The starting design is an 80-residue helical minibinder that rests its second and third helices against tail protein X from Alphaproteobacteria. All structures and outcomes described here come from computation, and none from experiment.

Target sequence: MLRYLTRDGDMIDAIAWAHYGRTAGATEAILAANPDLEARGPKLPAGIEILLPELAPAGVAVRQVRLWD

Starting design: SVKKLIKLIRKKLRKWFKKKIKKLGVKSKKNKKLAESFFEAFFEHQVEEAVRENPGNAEKAVSDFKNKIEKILKLLKKRE

Backbone model:
Amino acid sequence: MLRYLTRDGDMIDAIAWAHYGRTAGATEAILAANPDLEARGPKLPAGIEILLPELAPAGVAVRQVRLWD
Amino acid sequence: SVKKLIKLIRKKLRKWFKKKIKKLGVKSKKNKKLAESFFEAFFEHQVEEAVRENPGNAEKAVSDFKNKIEKILKLLKKRE
Repeated sequence: MLRYLTRDGDMIDAIAWAHYGRTAGATEAILAANPDLEARGPKLPAGIEILLPELAPAGVAVRQVRLWD
Repeated sequence: SVKKLIKLIRKKLRKWFKKKIKKLGVKSKKNKKLAESFFEAFFEHQVEEAVRENPGNAEKAVSDFKNKIEKILKLLKKRE
């Protein structure tokens, strides 16, 4: 599960588009995963931590194979 | 005309939105103002843009818009 730190002027549906490639269903999932987010309006201030739920097989972090070394 | 179609869709969605607020019982002035903000933002980014790209997208864009707005209204009502 990913966490996204908002920037001033971020929009909930734009975040959905950027991370999932769609807003339909994705915007709703973000709202469900982040209680009270709807009270901030569609446009978010900077510094909000948004939980991005998994909607498909994702989060397989091949990049997280710990490439140290 | 695409501009005329967008205006018509906006007008119809406004009527639907007013009815939905009433049906779901959203009464708070603050919540109604928030809901209005979401209406404007989602309409601009989801409906206007989709219809401008292709008028044939209107039906799906409207359906997706309604689902998102309904979710918002239900969450706002829950806070009352």

On helix 2, binder Leu34 meets target Ala39, while binder Ser37, Phe38 and Ala41 gather around a target loop at Pro42. Binder Phe42, His45 and Gln46 reach target Asp13, Met11 and Thr23, respectively. Helix 3 runs from target Ala24, past Thr27, Glu28 and Leu31, to the acidic pair Asp36 and Glu38. Each trial edits the template, meaning the best binder design up to that point, and is judged against it.

## Trial 1: H45W

Binder His45, on helix 2, lies against target Met11. With H45W, the binder likely ranks alongside the template, which is retained. Tryptophan additionally reaches target Asp13, Ala14 and Trp17, and binder Lys68 gains a salt bridge to Asp13, so broader contact alone appears insufficient here.

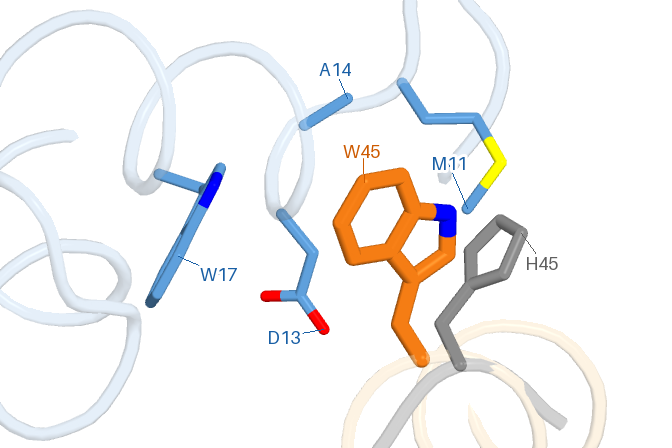
H45W beside target Met11, Asp13, Ala14 and Trp17, with the old side chain gray, the new one orange and target residues blue. Each close-up shows one of several predicted models, with close polar atoms joined by dashes; the description keeps to bonds found in a majority of the models.

## Trial 2: K68D

On helix 3, binder Lys68 hydrogen-bonds to target Thr23 and leans on Thr27. If the binder acquires K68D, the complex is predicted to be less stable. Aspartate only grazes target Thr23, Gly25 and Thr27, and binder Gln46 loses its hydrogen bond to Thr23, although binder Lys71 gains a salt bridge to target Glu28. A short, negative side chain probably suits this already acidic surface poorly.

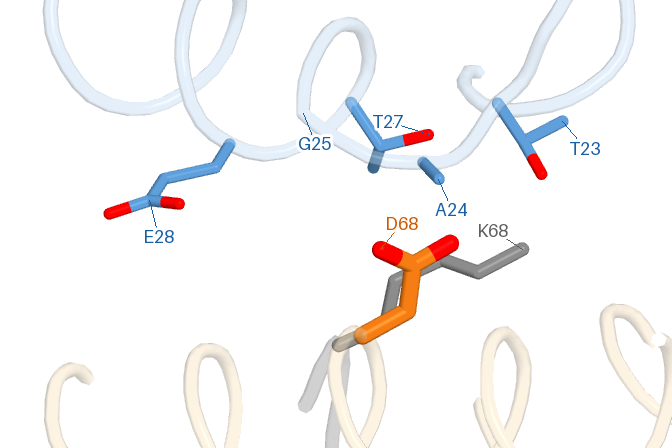
K68D with target Thr23, Ala24, Gly25, Thr27 and Glu28.

## Trial 3: F38L

Binder Phe38, on helix 2, nestles among target Ile12, Glu38, Gly41 and Pro42. F38L makes predicted binding much weaker. The variant cannot be placed reliably on the target, so its contacts are unknown. Leucine may lack the reach and flat face that this site needs.

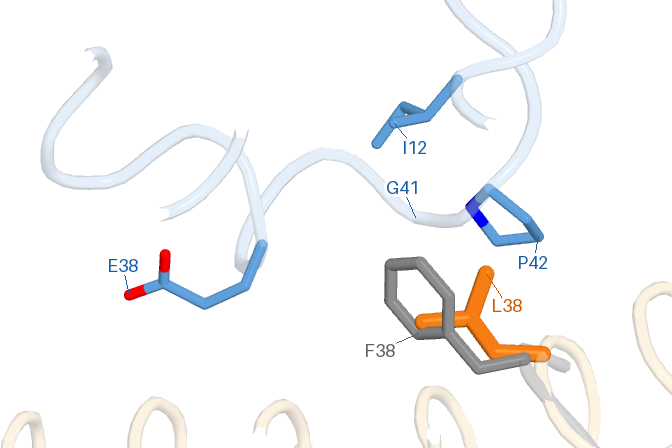
F38L, with the variant overlaid on the earlier design's pose, beside target Ile12, Glu38, Gly41 and Pro42.

## Trial 4: K3D

Binder Lys3, on helix 1, has no lasting contact with the target. With K3D, the binder likely ranks level with the template. Aspartate finds no partner either, which may explain why the charge reversal is tolerated.

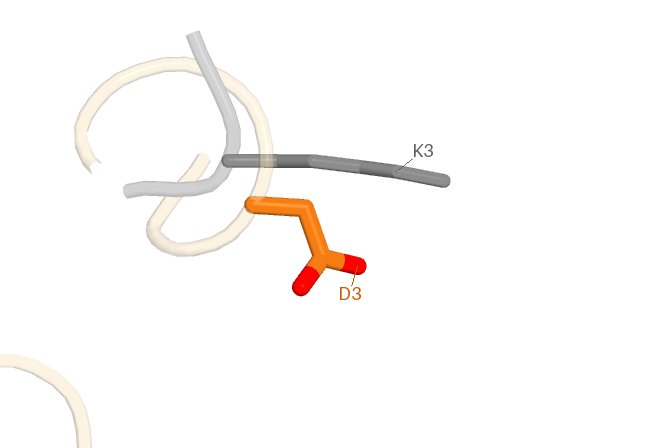
K3D, with no target residue near enough to draw.

## Trial 5: K60W

Binder Lys60, on helix 3, does not consistently engage the target. Given K60W, the complex is expected to be less stable. Tryptophan is similarly unengaged, and the contacts do not explain the loss.

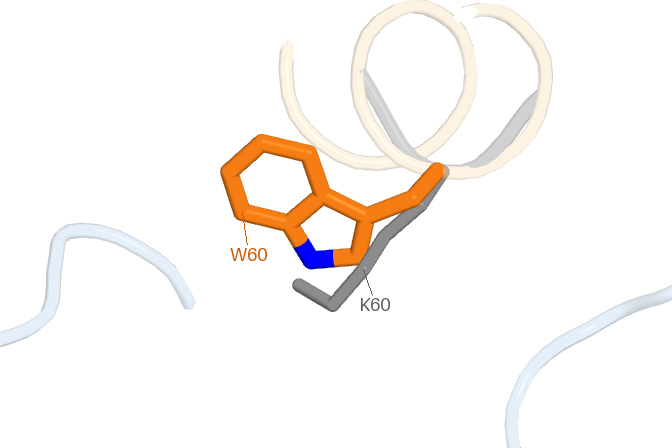
K60W, with the old binder overlaid on the new pose and no target residue near enough to draw.

## Trial 6: K71F

Binder Lys71, on helix 3, rests against target Glu28. K71F strengthens predicted binding and enters the template. Phenylalanine keeps that contact and adds target Leu31, probably extending the hydrophobic patch that binder Ile72 and Leu75 form around this leucine.

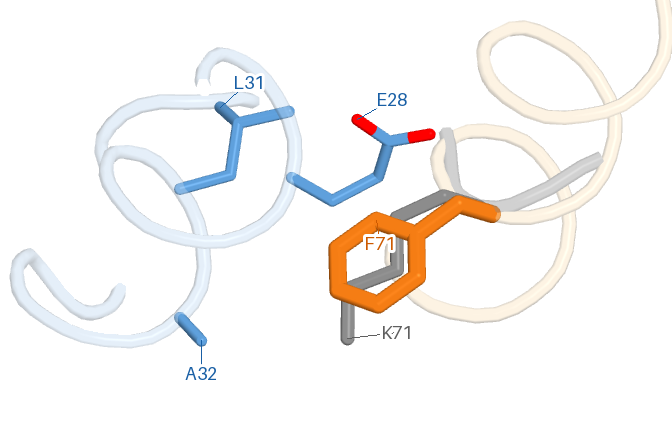
K71F, with the old binder overlaid on the new pose, beside target Glu28, Leu31 and Ala32.

## Trial 7: H45R

Binder His45 still touches target Met11. With H45R, the binder likely ranks above the template, and the edit is carried forward. Arginine retains Met11 and forms a salt bridge with target Asp13. This charge pairing seems to outweigh the loss of the hydrogen bond between binder Gln46 and target Thr23.

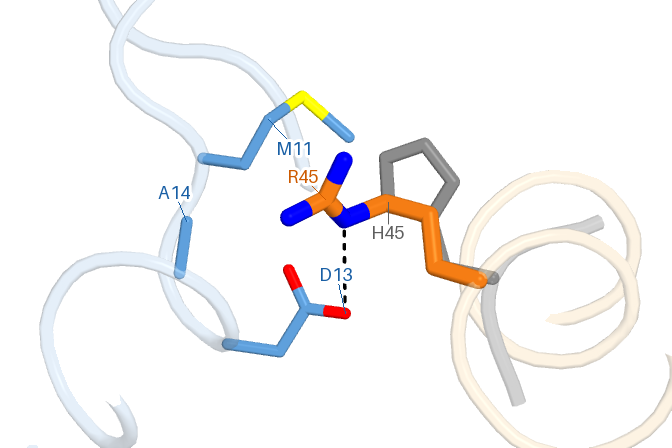
H45R with target Met11, Asp13 and Ala14.

## Trial 8: F38Y

The ring of binder Phe38 contacts target Ile12, Glu38, Gly41 and Pro42. If it gains a hydroxyl through F38Y, the modelled complex is about as stable as before, so phenylalanine stays. Tyrosine hydrogen-bonds to the target backbone at Glu38 and Gly41 but loses Ile12. These changes may offset each other, with the aromatic ring supplying what matters most.

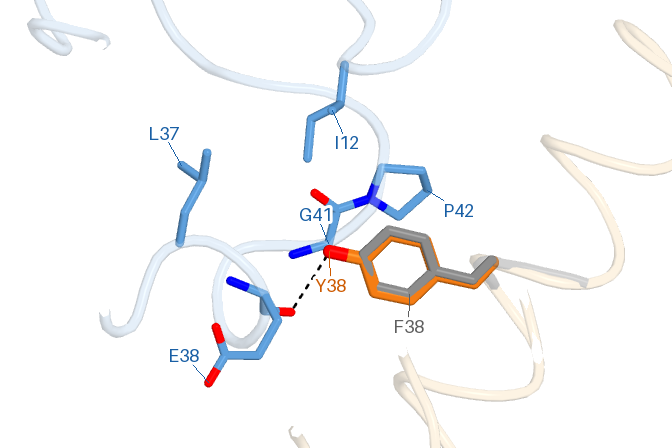
F38Y with target Ile12, Leu37, Glu38, Gly41 and Pro42.

## Trial 9: I9F

Binder Ile9, on helix 1, lacks a regular partner on the target. I9F leaves predicted binding essentially unchanged and is not kept. The larger side chain also forms no persistent contact, so its extra surface presumably goes unused.

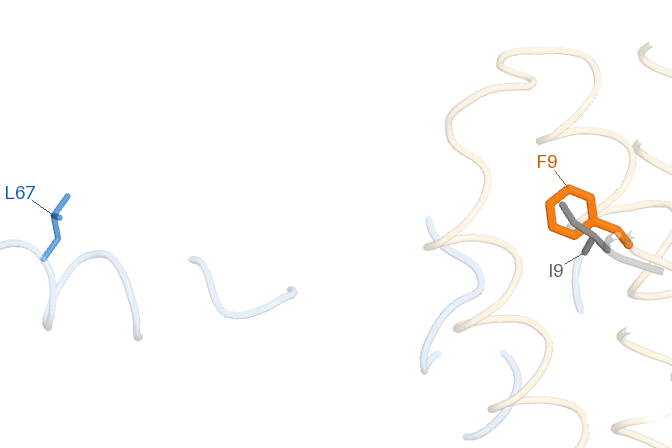
I9F with target Leu67.

## Trial 10: A58V

Binder Ala58, on helix 3, makes no sustained contact with the target. With A58V, the binder likely ranks about even with the template, which stands. Valine makes none either, and a new contact between binder Arg45 and target Ala14 brings no evident benefit.

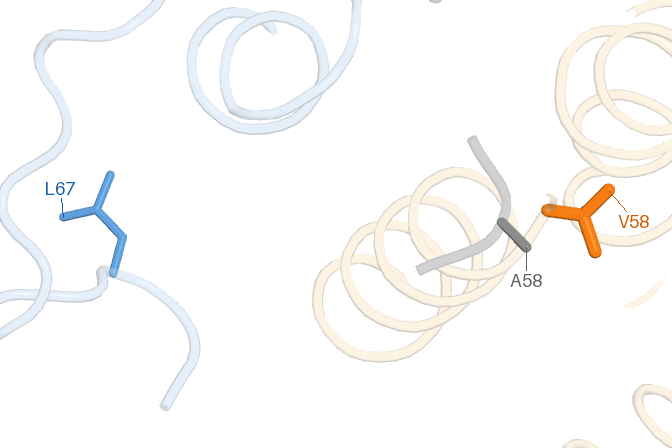
A58V with target Leu67.

## Trial 11: F71I

Binder Phe71 spans target Glu28 and Leu31. Should the binder acquire F71I, the complex is predicted to be far less stable. Isoleucine holds Glu28 but loses Leu31, while binder Arg45 picks up target Ala14. Hydrophobicity alone seems inadequate, probably because the shorter, branched side chain cannot reach as far as a ring.

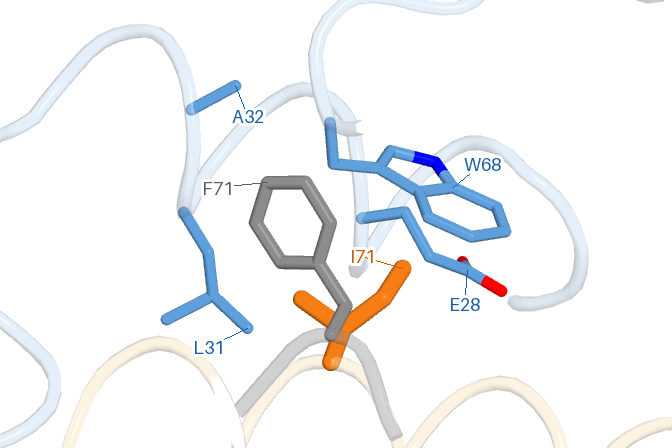
F71I with target Glu28, Leu31, Ala32 and Trp68.

## Trial 12: R45K

Binder Arg45 touches target Met11 and pairs with Asp13. R45K weakens predicted binding. Lysine keeps the charge but has no stable hold on the target, and new contacts from binder Gln46 to target Asp13 and Thr23 do not compensate. The salt bridge may depend on arginine's length and broad guanidinium group.

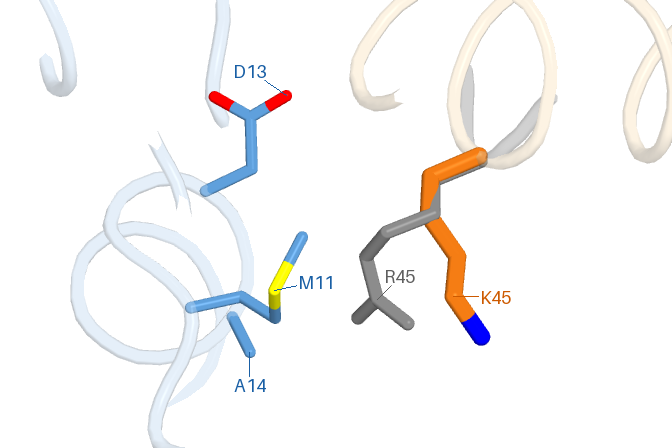
R45K with target Met11, Asp13 and Ala14.

## Trial 13: R79V

Near the end of helix 3, binder Arg79 forms salt bridges with target Asp36 and Glu38. With R79V, the binder likely ranks below the template. Valine, short and uncharged, engages neither carboxylate, which plausibly accounts for the decline.

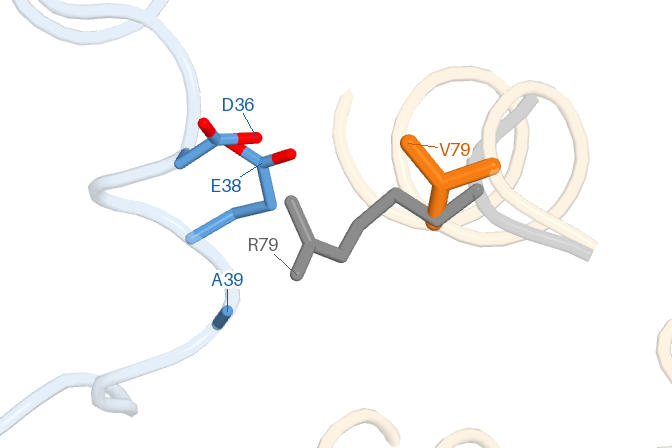
R79V with target Asp36, Glu38 and Ala39.

## Trial 14: K68T

Binder Lys68 lies along target Thr23 and Thr27, hydrogen-bonding to the former. With K68T in place, the complex is expected to be more stable, and the edit joins the template. Threonine gives up Thr23, keeps Thr27 and sits against target Glu28, forming a hydrogen bond with it. A small, neutral hydroxyl donor may suit this carboxylate where aspartate would be repelled.

Adjustments on helix 2 may also contribute. Binder Phe42 gains target Pro42, binder Gln46 settles against target Thr23, and binder Arg45 exchanges target Met11 for Ala14.

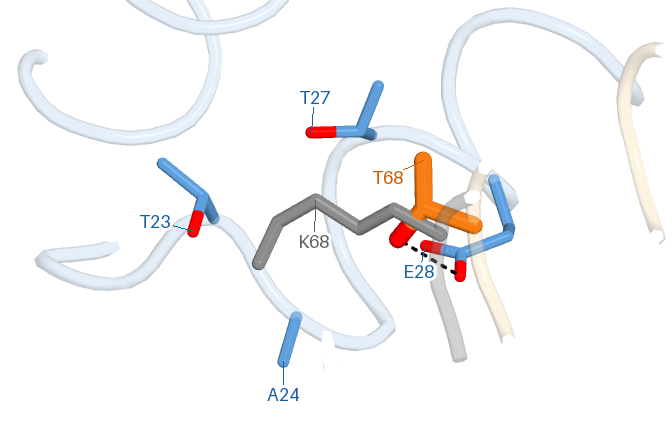
K68T with target Thr23, Ala24, Thr27 and Glu28.

## Trial 15: F42H

Binder Phe42, on helix 2, now contacts target Asp13, Thr27 and Pro42. F42H makes computed binding weaker. Histidine loses the proline, and the hydrogen bond from binder Gln46 moves from target Asp13 to Thr23. The smaller, more polar ring probably fills this space less well.

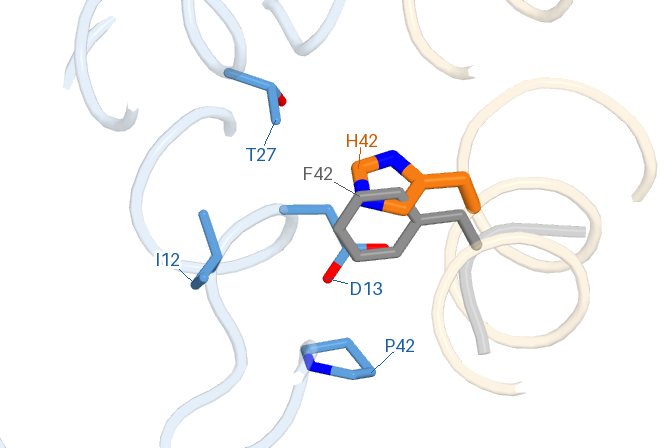
F42H with target Ile12, Asp13, Thr27 and Pro42.

## Trial 16: D64V

Binder Asp64, on helix 3, abuts target Ala24. With D64V, the binder likely falls below the template. Valine preserves that contact, while binder Gln46 loses target Thr23 and binder Thr68 gains a backbone hydrogen bond with target Glu28. These mixed changes offer no clear explanation, though valine's low helix propensity could play a part.

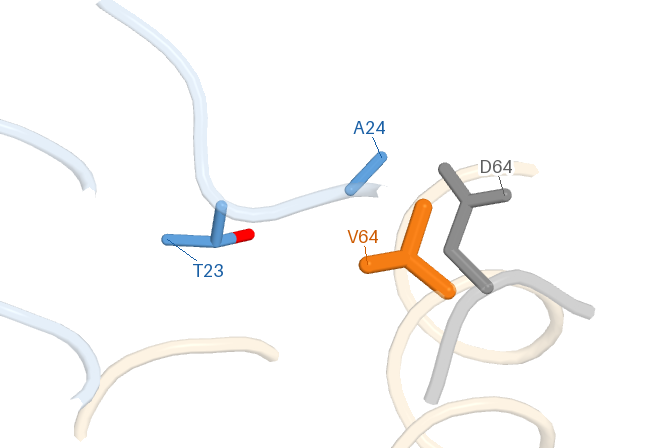
D64V with target Thr23 and Ala24.

## Trial 17: F71Y

Binder Phe71 covers target Glu28 and Leu31. After F71Y, the modelled complex is about as stable as before, and the template is unchanged. Tyrosine retains both contacts, suggesting that the ring does the work and the hydroxyl adds little.

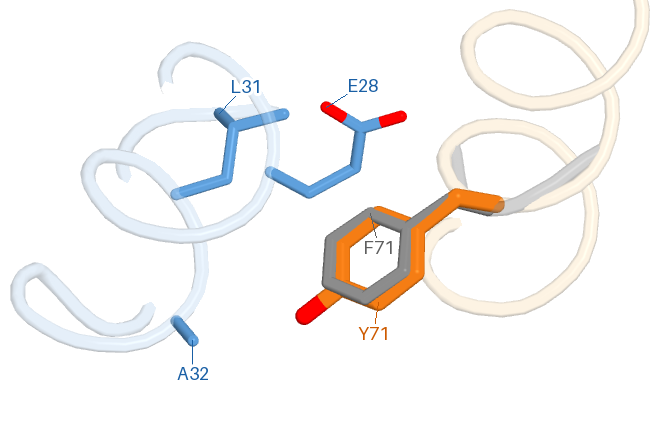
F71Y with target Glu28, Leu31 and Ala32.

## Trial 18: E59K

Binder Glu59, on helix 3, has no consistent target partner. E59K makes no appreciable difference to predicted binding and is set aside. Lysine also remains unpaired, so charge here appears to matter little.

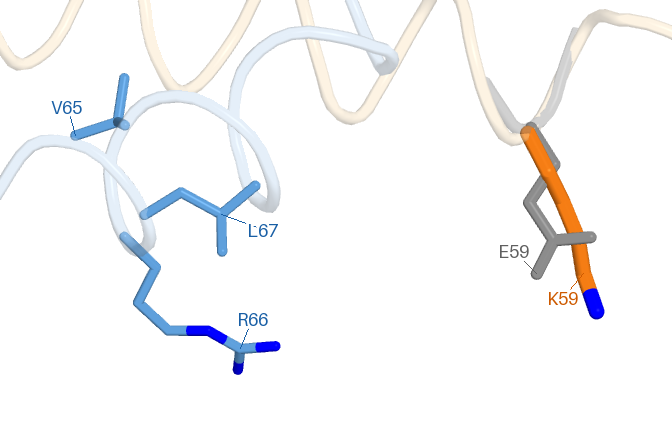
E59K with target Val65, Arg66 and Leu67.

## The final design and what the target favors

The best design carries H45R/K68T/K71F. It is predicted to bind far better than the starting design, and its interface is modelled with confidence.

Final design: SVKKLIKLIRKKLRKWFKKKIKKLGVKSKKNKKLAESFFEAFFERQVEEAVRENPGNAEKAVSDFKNTIEFILKLLKKRE

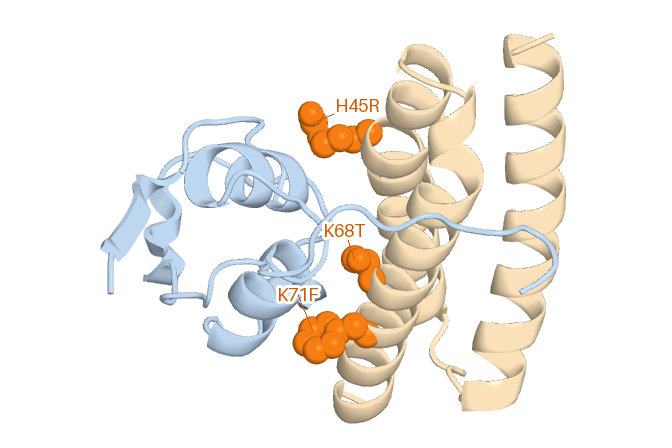
The final complex, with the target pale blue, the binder pale orange and the side chains changed by H45R/K68T/K71F as orange spheres.

The predictions favor aromatic rings at three binder positions: phenylalanine or tyrosine at 38, against target Gly41 and Pro42; phenylalanine at 42, among target Asp13, Thr27 and Pro42; and phenylalanine or tyrosine at 71, reaching target Leu31. Binder Leu34, Ile72, Leu75 and Leu76 add nonpolar contacts, though their importance is untested. For the target's acidic residues, the preferred binder partners are Arg45 for Asp13, Thr68 for Glu28, and Arg79 for Asp36 and Glu38.

The same predictions argue most strongly against leucine at binder position 38 and isoleucine at 71. They also disfavor histidine at 42, lysine in place of Arg45, aspartate at 68, valine at 64 or 79, and tryptophan at 60. The edits at positions 3, 9, 58 and 59 change little, and the predicted gains all come from better matching of shape, charge and hydrogen bonding where the binder already meets the target.